Scientist: The target is Speriolin C-terminal domain-containing protein.

Target sequence: MQQIIGEIAFQLDRRILTFIFPDQTRLYGVSVANIPQKIMEAATDPATGNVDEKKRTSMLQRYDEMMKTLKQHGYDTAVHPTFSENMVNAYGIMKQHPPPDSTEMHSLCDPENLKKMAYCAVPSSDLENVLILLKCLCKLSKRDGKPLFRL

Starting minibinder sequence: SAERVLSRIEYLLARLMSFYYVVIEKSEKYPYLFPKILKDLQEDVEELKKILENLEGFTEEERKEIREEANFDIEDFEKLIERAKELIAAQ

Co-folded model of the target and the binder:
């Protein structure tokens, strides 16, 4: 069940990245921590070095909107991108899951159950930040109407 | 269904690209995690390959397009697997 902690962080980061880069299906080496650098790279023609300013501005606007939303729930752009990476790598990501329509899967995606799992699995020093990631994930899940864990 | 298959492919690609970031750009931060990451990476690549063999619910043209795009991804993931092995051996 420790993999749940990493999955929370992974699913949050995945939602952040797909919101900012909606037209890109290949996000190699992109993390929440390097979004501004990757926005500039995505807007720059590699052959000419020319910058598509409309594309750059659009992605920056989506980045600012996302960070403003997350900050309302305690997210700190100086802390949580790196913290999220640490959670994924320390706890892993879910390899096996209940069937999508099962009672077990619905229980696994219940925010109150996930809070209980966090209290049991996470050291007290990390708990506040894990709960912030979970709050952010819940907010984004409500916004897009998709399950907490998109598997 | 075709929708479920595409969703699963997207999820696996997202997971694989996360491991790519960890292995290449953050290697010194997570040295003892590499055996676990390597195993997960290999398993995800094998699952993706298995899905591509059985693209039920797709037209022949759709299957060709999906497989052609995925072949480039798989080549990059195989390089990532070899890099992870090298990082483990260097420990």
């Amino acid at each position: 069940m420790q993999q749940i902690i990493g999955e929370i962080a992974f699913q949050l980061d995945r939602r952040i990245l797909t919101f900012i880069f909606p037209d890109q299906t290949r996000l190699y080496g992109v993390s929440v921590a390097n979004i501004p650098q990757k926005i500039m790279e995505a807007a720059t023609d590699p052959a000419t070095g020319n910058v598509d300013e409309k594309k750059r501005t659009s992605m920056l606007q989506r980045y600012d909107e996302m960070m403003k939303t997350l900050k309302q729930h305690g997210y700190d752009t100086a802390v949580h991108p790196t913290f999220s990476e640490n959670m994924v790598n320390a706890y892993g990501i879910m390899k096996q899951h209940p069937p999508p329509d099962s009672t077990e899967m619905h229980s696994l995606c219940d925010p109150e159950n996930l809070k209980k799992m966090a209290y049991c699995a996470v050291p007290s020093s990390d708990l506040e930040n894990v709960l912030i990631l979970l709050k952010c994930l819940c907010k984004l899940s409500k916004r897009d109407g998709k399950p907490l864990f998109r598997l | 269904s075709a929708e479920r298959v595409l969703s699963r492919i997207e999820y696996l690609l997202a997971r694989l690209m996360s491991f790519y970031y960890v292995v290449i750009e953050k290697s010194e931060k997570y040295p003892y995690l590499f055996p676990k990451i390597l195993k997960d990476l290999q398993e995800d690549v094998e699952e993706l390959k298995k899905i591509l063999e059985n693209l039920e619910g797709f037209t022949e043209e759709e299957r060709k397009e999906i497989r052609e795009e995925a072949n480039f991804d798989i080549e990059d993931f195989e390089k990532l697997i070899e890099r992870a092995k090298e990082l483990i051996a260097a420990q």

Colleague: All structures and binding outcomes here are predicted from computer models, not measured.

Scientist: Briefly, what does p.Ala14Lys in the binder do to binding?

Colleague: It severely impairs predicted binding. Ala14, in helix 1, sits against target Arg14, and with lysine no reliable complex emerges. A long, positive side chain probably both crowds and repels that arginine.

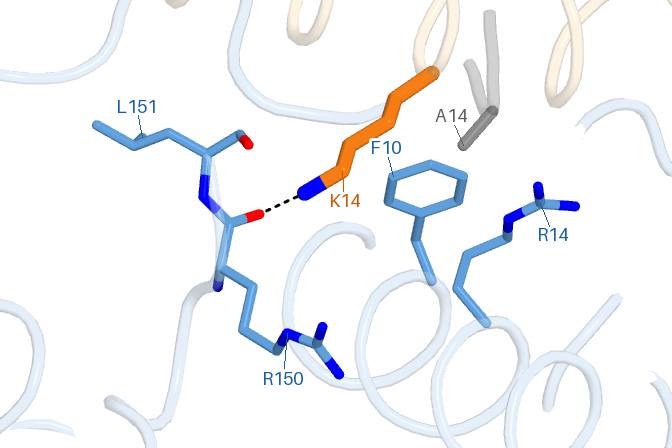
The p.Ala14Lys site, with the old side chain gray, the new one orange, and target Phe10, Arg14, Arg150 and Leu151 blue. Here and below, any dashes link polar atoms that lie close in one sampled model; a bond that most other predictions lack is treated as absent in the text.

Scientist: Is binding better after p.Phe77Ile, or not?

Colleague: No, it's predicted to be far worse. Phe77, in helix 3, rests against target Tyr28, while the isoleucine candidate has no convincing placement. Its branching near the backbone may suit this helical site poorly.

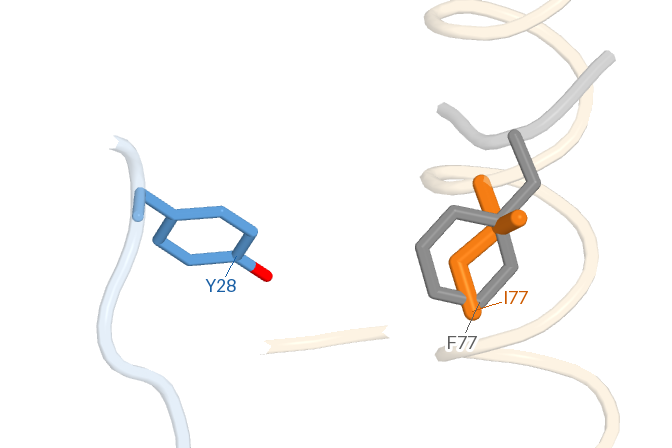
The p.Phe77Ile site with target Tyr28.

Scientist: Before I order p.Asp40Gln, does it hurt binding?

Colleague: Yes, modelled binding suffers badly. Asp40, in helix 2, lies against target Lys95 and shares a backbone hydrogen bond with it. Glutamine leaves the docking uncertain, perhaps because it removes a negative charge beside that lysine.

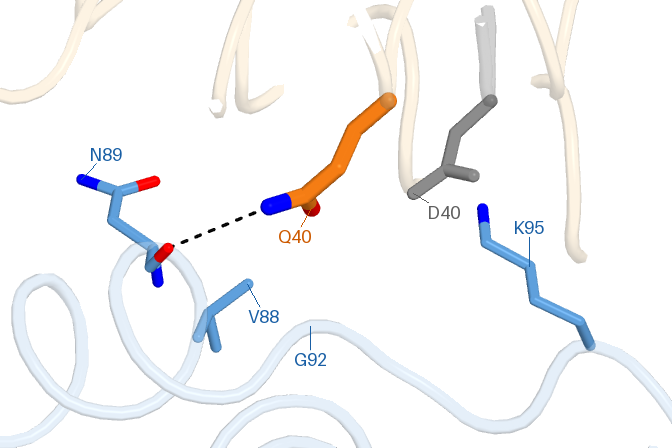
The p.Asp40Gln site with target Val88, Asn89, Gly92 and Lys95.

Scientist: Would p.Leu13Val bind more weakly than the best design so far, or more strongly?

Colleague: Much more weakly, by prediction. Leu13, in helix 1, only grazes target Arg26, so its contacts hardly explain why the candidate finds no dependable fit. Valine's lower helix propensity may contribute.

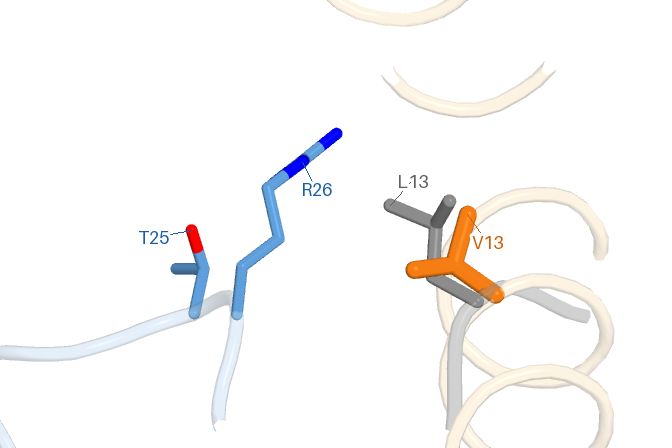
The p.Leu13Val site with target Thr25 and Arg26.

Scientist: In the model, does p.Tyr30Leu tighten or loosen the complex?

Colleague: It greatly loosens the modelled complex, leaving no clear arrangement. Tyr30, in helix 2, hydrogen-bonds to target Asn86 and leans on target Asn89. Leucine lacks the ring and hydroxyl that seem to suit this polar patch.

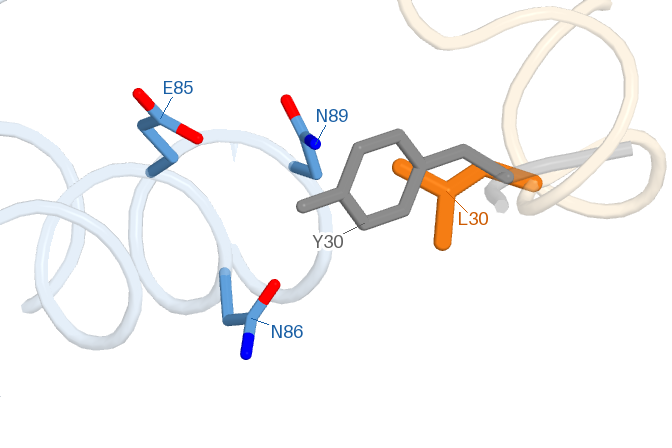
The p.Tyr30Leu site with target Glu85, Asn86 and Asn89.

Scientist: Does p.Asp44Leu compromise binding?

Colleague: Yes, heavily, in the prediction. Asp44, in helix 2, forms a salt bridge with target Lys95. Leucine cannot pair with that charge, which may be why no credible complex appears.

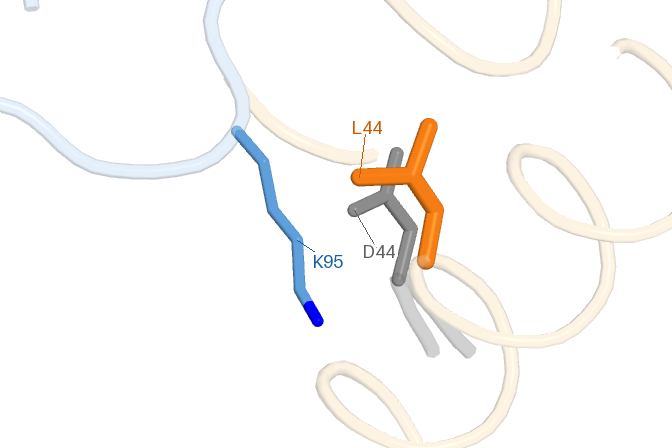
The p.Asp44Leu site with target Lys95.

Scientist: In short, how does p.Asp76Met affect binding?

Colleague: It sharply impairs computed binding. Asp76, in helix 3, touches target Tyr28; with methionine, the binder's placement is unresolved. That edge of the interface may prefer a short, polar side chain.

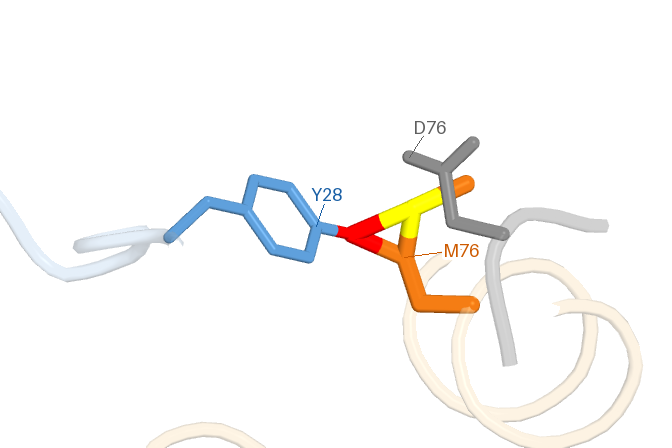
The p.Asp76Met site with target Tyr28.

Scientist: Is binding any better with p.Glu10Trp?

Colleague: No, it's expected to be much worse. Glu10, in helix 1, just brushes target Arg14 and Arg150, and tryptophan gives no trustworthy docking. Such faint contacts don't explain so large a loss.

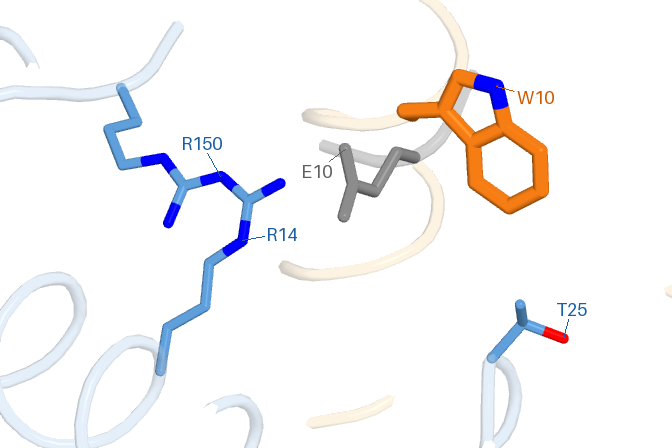
The p.Glu10Trp site with target Arg14, Thr25 and Arg150.

Scientist: Before p.Asp73Arg goes on the order sheet, does it hurt binding?

Colleague: Yes, predicted binding suffers greatly. Asp73, in helix 3, lies against target Arg26 in a salt bridge and hydrogen-bonds to target Tyr28. Arginine presumably turns attraction into repulsion, and no reliable fit remains.

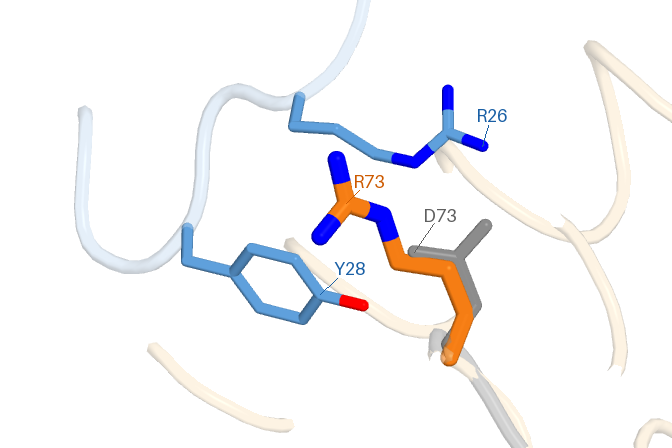
The p.Asp73Arg candidate laid onto the earlier design's pose, with target Arg26 and Tyr28.

Scientist: Would p.Asp40Phe make binding weaker or stronger?

Colleague: Far weaker, the model suggests, with no settled complex. Like glutamine, phenylalanine removes the acid beside target Lys95. Both replacements are neutral and larger, so aspartate's charge or compactness may be what matters.

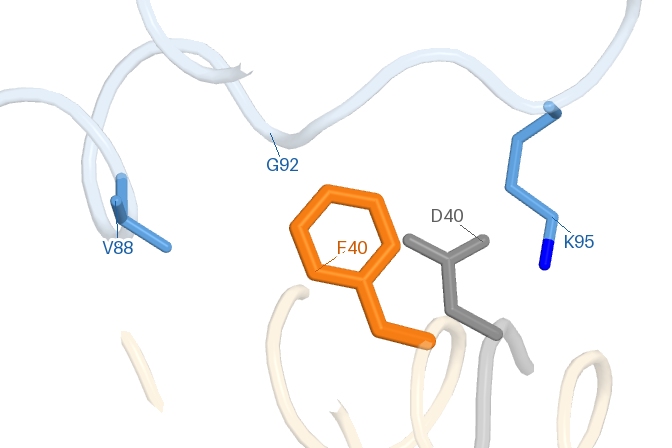
The p.Asp40Phe site with target Val88, Gly92 and Lys95.

Scientist: Does p.Phe77Glu tighten or loosen the modelled complex?

Colleague: It tightens the modelled complex substantially, replacing the starting sequence as the best design so far. Glutamate gives up phenylalanine's contact with target Tyr28 and finds no lasting partner. Elsewhere, binder Leu13, Leu16 and Val22 gain contacts with target Arg26, Tyr28 and Glu85, respectively. Binder Arg4 loses its salt bridge to target Asp101, binder Tyr30 its hydrogen bond to target Asn86, and binder Asp73 its close packing against target Arg26.

Since isoleucine fares badly here, removing the ring cannot be the whole explanation. Polar, helix-friendly glutamate may let the binder settle differently.

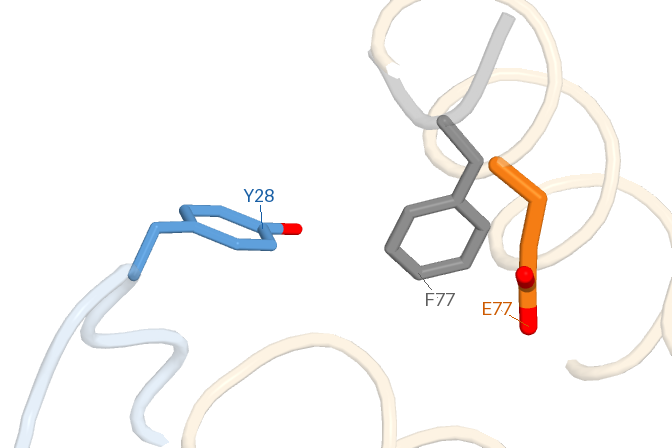
The p.Phe77Glu site with target Tyr28.

Scientist: Does adding p.Leu16Ile compromise binding relative to that design?

Colleague: Yes, predicted binding drops steeply. Leu16, in helix 1, now nestles against target Tyr28, whereas isoleucine yields no convincing complex. The two are equal in size, so shape or helix preference probably matters.

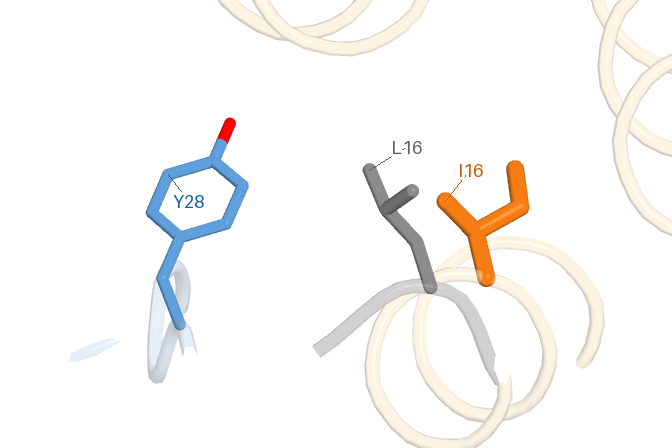
The p.Leu16Ile site with target Tyr28.

Scientist: Briefly, what does p.Phe72Leu do to binding?

Colleague: It improves predicted binding and is carried forward. At this helix 3 position, both side chains lie against target Arg26, and binder Tyr30 gains contact with target Glu85. The smaller leucine may fit more comfortably along the arginine, though the contacts don't establish that.

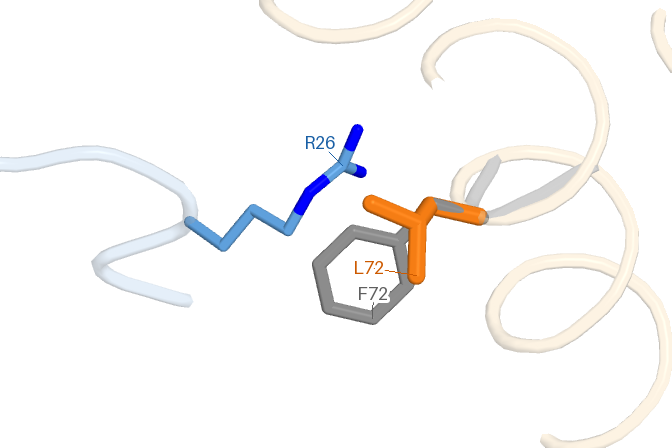
The p.Phe72Leu site with target Arg26.

Scientist: Is binding better after p.Glu69Trp, or not?

Colleague: Better, yes, by prediction, making this the best design so far. Glu69, in helix 3, forms a salt bridge with target Arg26; tryptophan instead rests against target Thr25. Binder Tyr11 trades contact with target Arg14 for packing against target Glu7 and a hydrogen bond to the target's Met94 backbone. Binder Met17 and Ser18 lose hydrogen bonds to the backbone of target Gly29 and Val30, and binder Arg8 approaches the similarly charged target Lys95. The broad ring's contact and the accompanying shift apparently outweigh those costs.

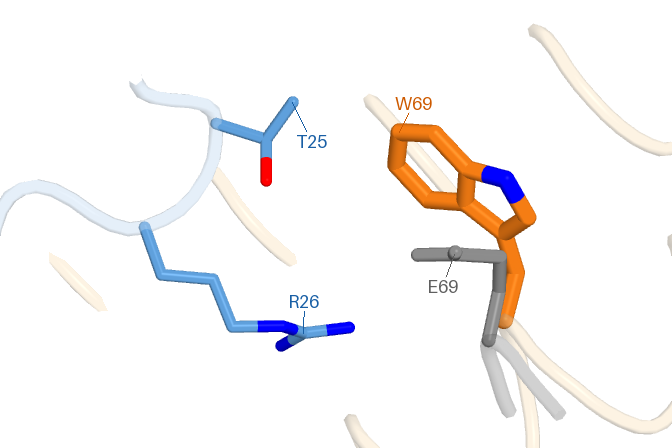
The p.Glu69Trp site with target Thr25 and Arg26.

Scientist: Before I order p.Glu10Tyr, does it hurt binding?

Colleague: No, it's essentially neutral in the model, and isn't kept. Glutamate only skims target Arg14; tyrosine skims that residue and target Thr25, so neither seems to contribute much. The earlier tryptophan differs in both size and surrounding design, and either could account for the contrast.

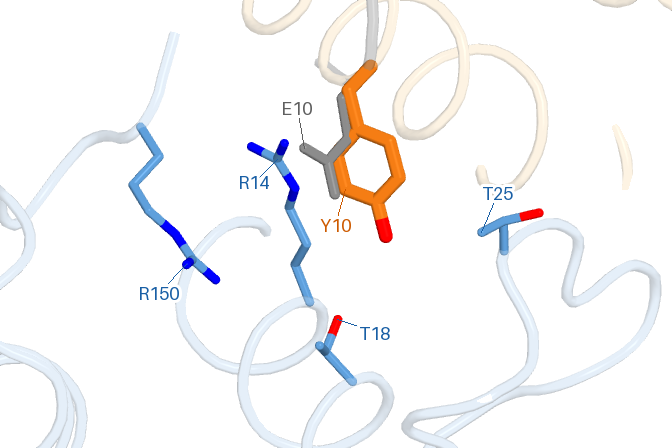
The p.Glu10Tyr site with target Arg14, Thr18, Thr25 and Arg150.

Scientist: On the best design so far, would p.Asp44Leu make binding weaker or stronger?

Colleague: Much weaker, the prediction says. The salt bridge to target Lys95 disappears, and leucine makes no consistent contact. Among other shifts, binder Arg8 and Tyr11 lose hydrogen bonds to the backbone of target Lys95 and Met94. A large loss in both backgrounds suggests that Asp44 helps anchor this target loop.

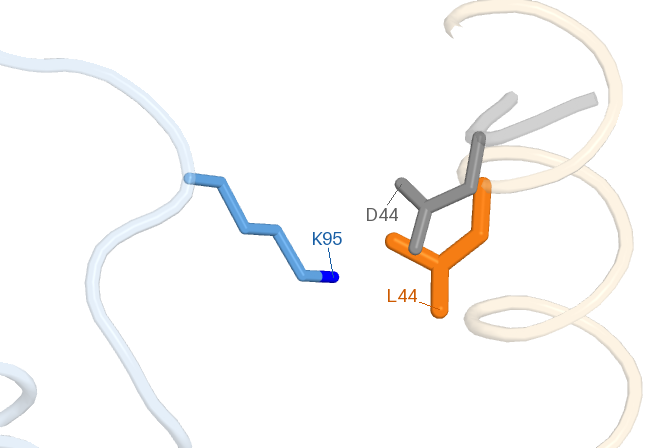
The p.Asp44Leu site with target Lys95.

Scientist: Does p.Leu33Thr tighten or loosen the complex?

Colleague: Neither; modelled binding is about the same, so leucine stays. Both residues touch target Asn89 from helix 2. Binder Val22 and Lys26 gain contacts with target Asn89 and Glu85, respectively, while binder Lys29 loses its salt bridge to target Glu85 and binder Tyr30 its hydrogen bond to target Asn89. These changes plausibly cancel.

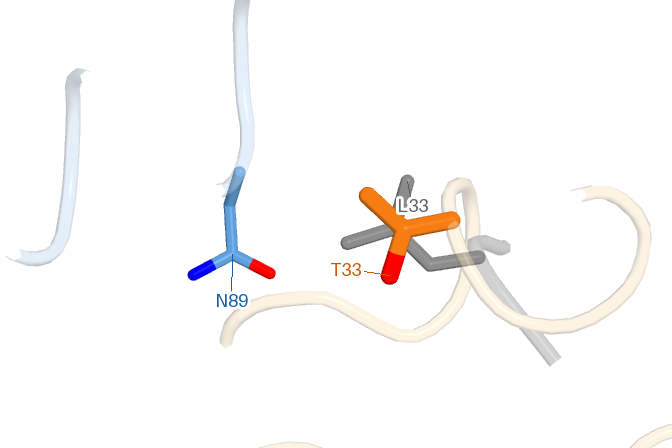
The p.Leu33Thr site with target Asn89.

Scientist: Which candidate is best overall?

Colleague: The one carrying p.Phe77Glu + p.Phe72Leu + p.Glu69Trp. It is predicted to bind far better than the start, with a confidently modelled interface.

Final sequence: SAERVLSRIEYLLARLMSFYYVVIEKSEKYPYLFPKILKDLQEDVEELKKILENLEGFTEEERKEIREWANLDIEDEEKLIERAKELIAAQ

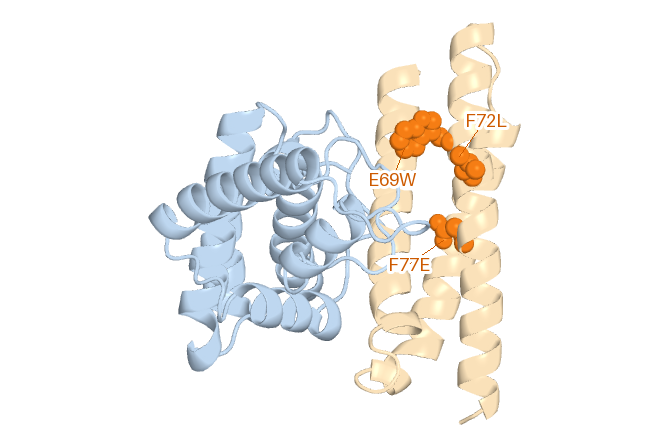
The final complex, with the target pale blue, the binder pale orange, and side chains that differ from the start as orange spheres.

Scientist: What does this target want from a binder?

Colleague: The predictions favor acids facing its basic loop residues: binder Asp44 and Glu47 at target Lys95, and binder Asp73 and Asp76 at target Arg26. Along that second loop, they favor well-fitted hydrophobic groups, with binder Trp69 at target Thr25, binder Leu13 and Leu72 at target Arg26, and binder Leu16 at target Tyr28. Binder position 77 does best with glutamate, even without a lasting contact.

Binder position 14 is better kept small, and binder Tyr30 suits the target's polar Glu85, Asn86 and Asn89. Binder Tyr11 and Arg15 cover target Phe10, while binder Met17 and Tyr21 line the target's Arg26 to Ser31 stretch, although no candidate tests them.

The predictions argue against positive charges facing the target's arginines, against neutral replacements for binder Asp40, Asp44 or Asp76, and against side chains that branch near the backbone at binder positions 13, 16 and 77.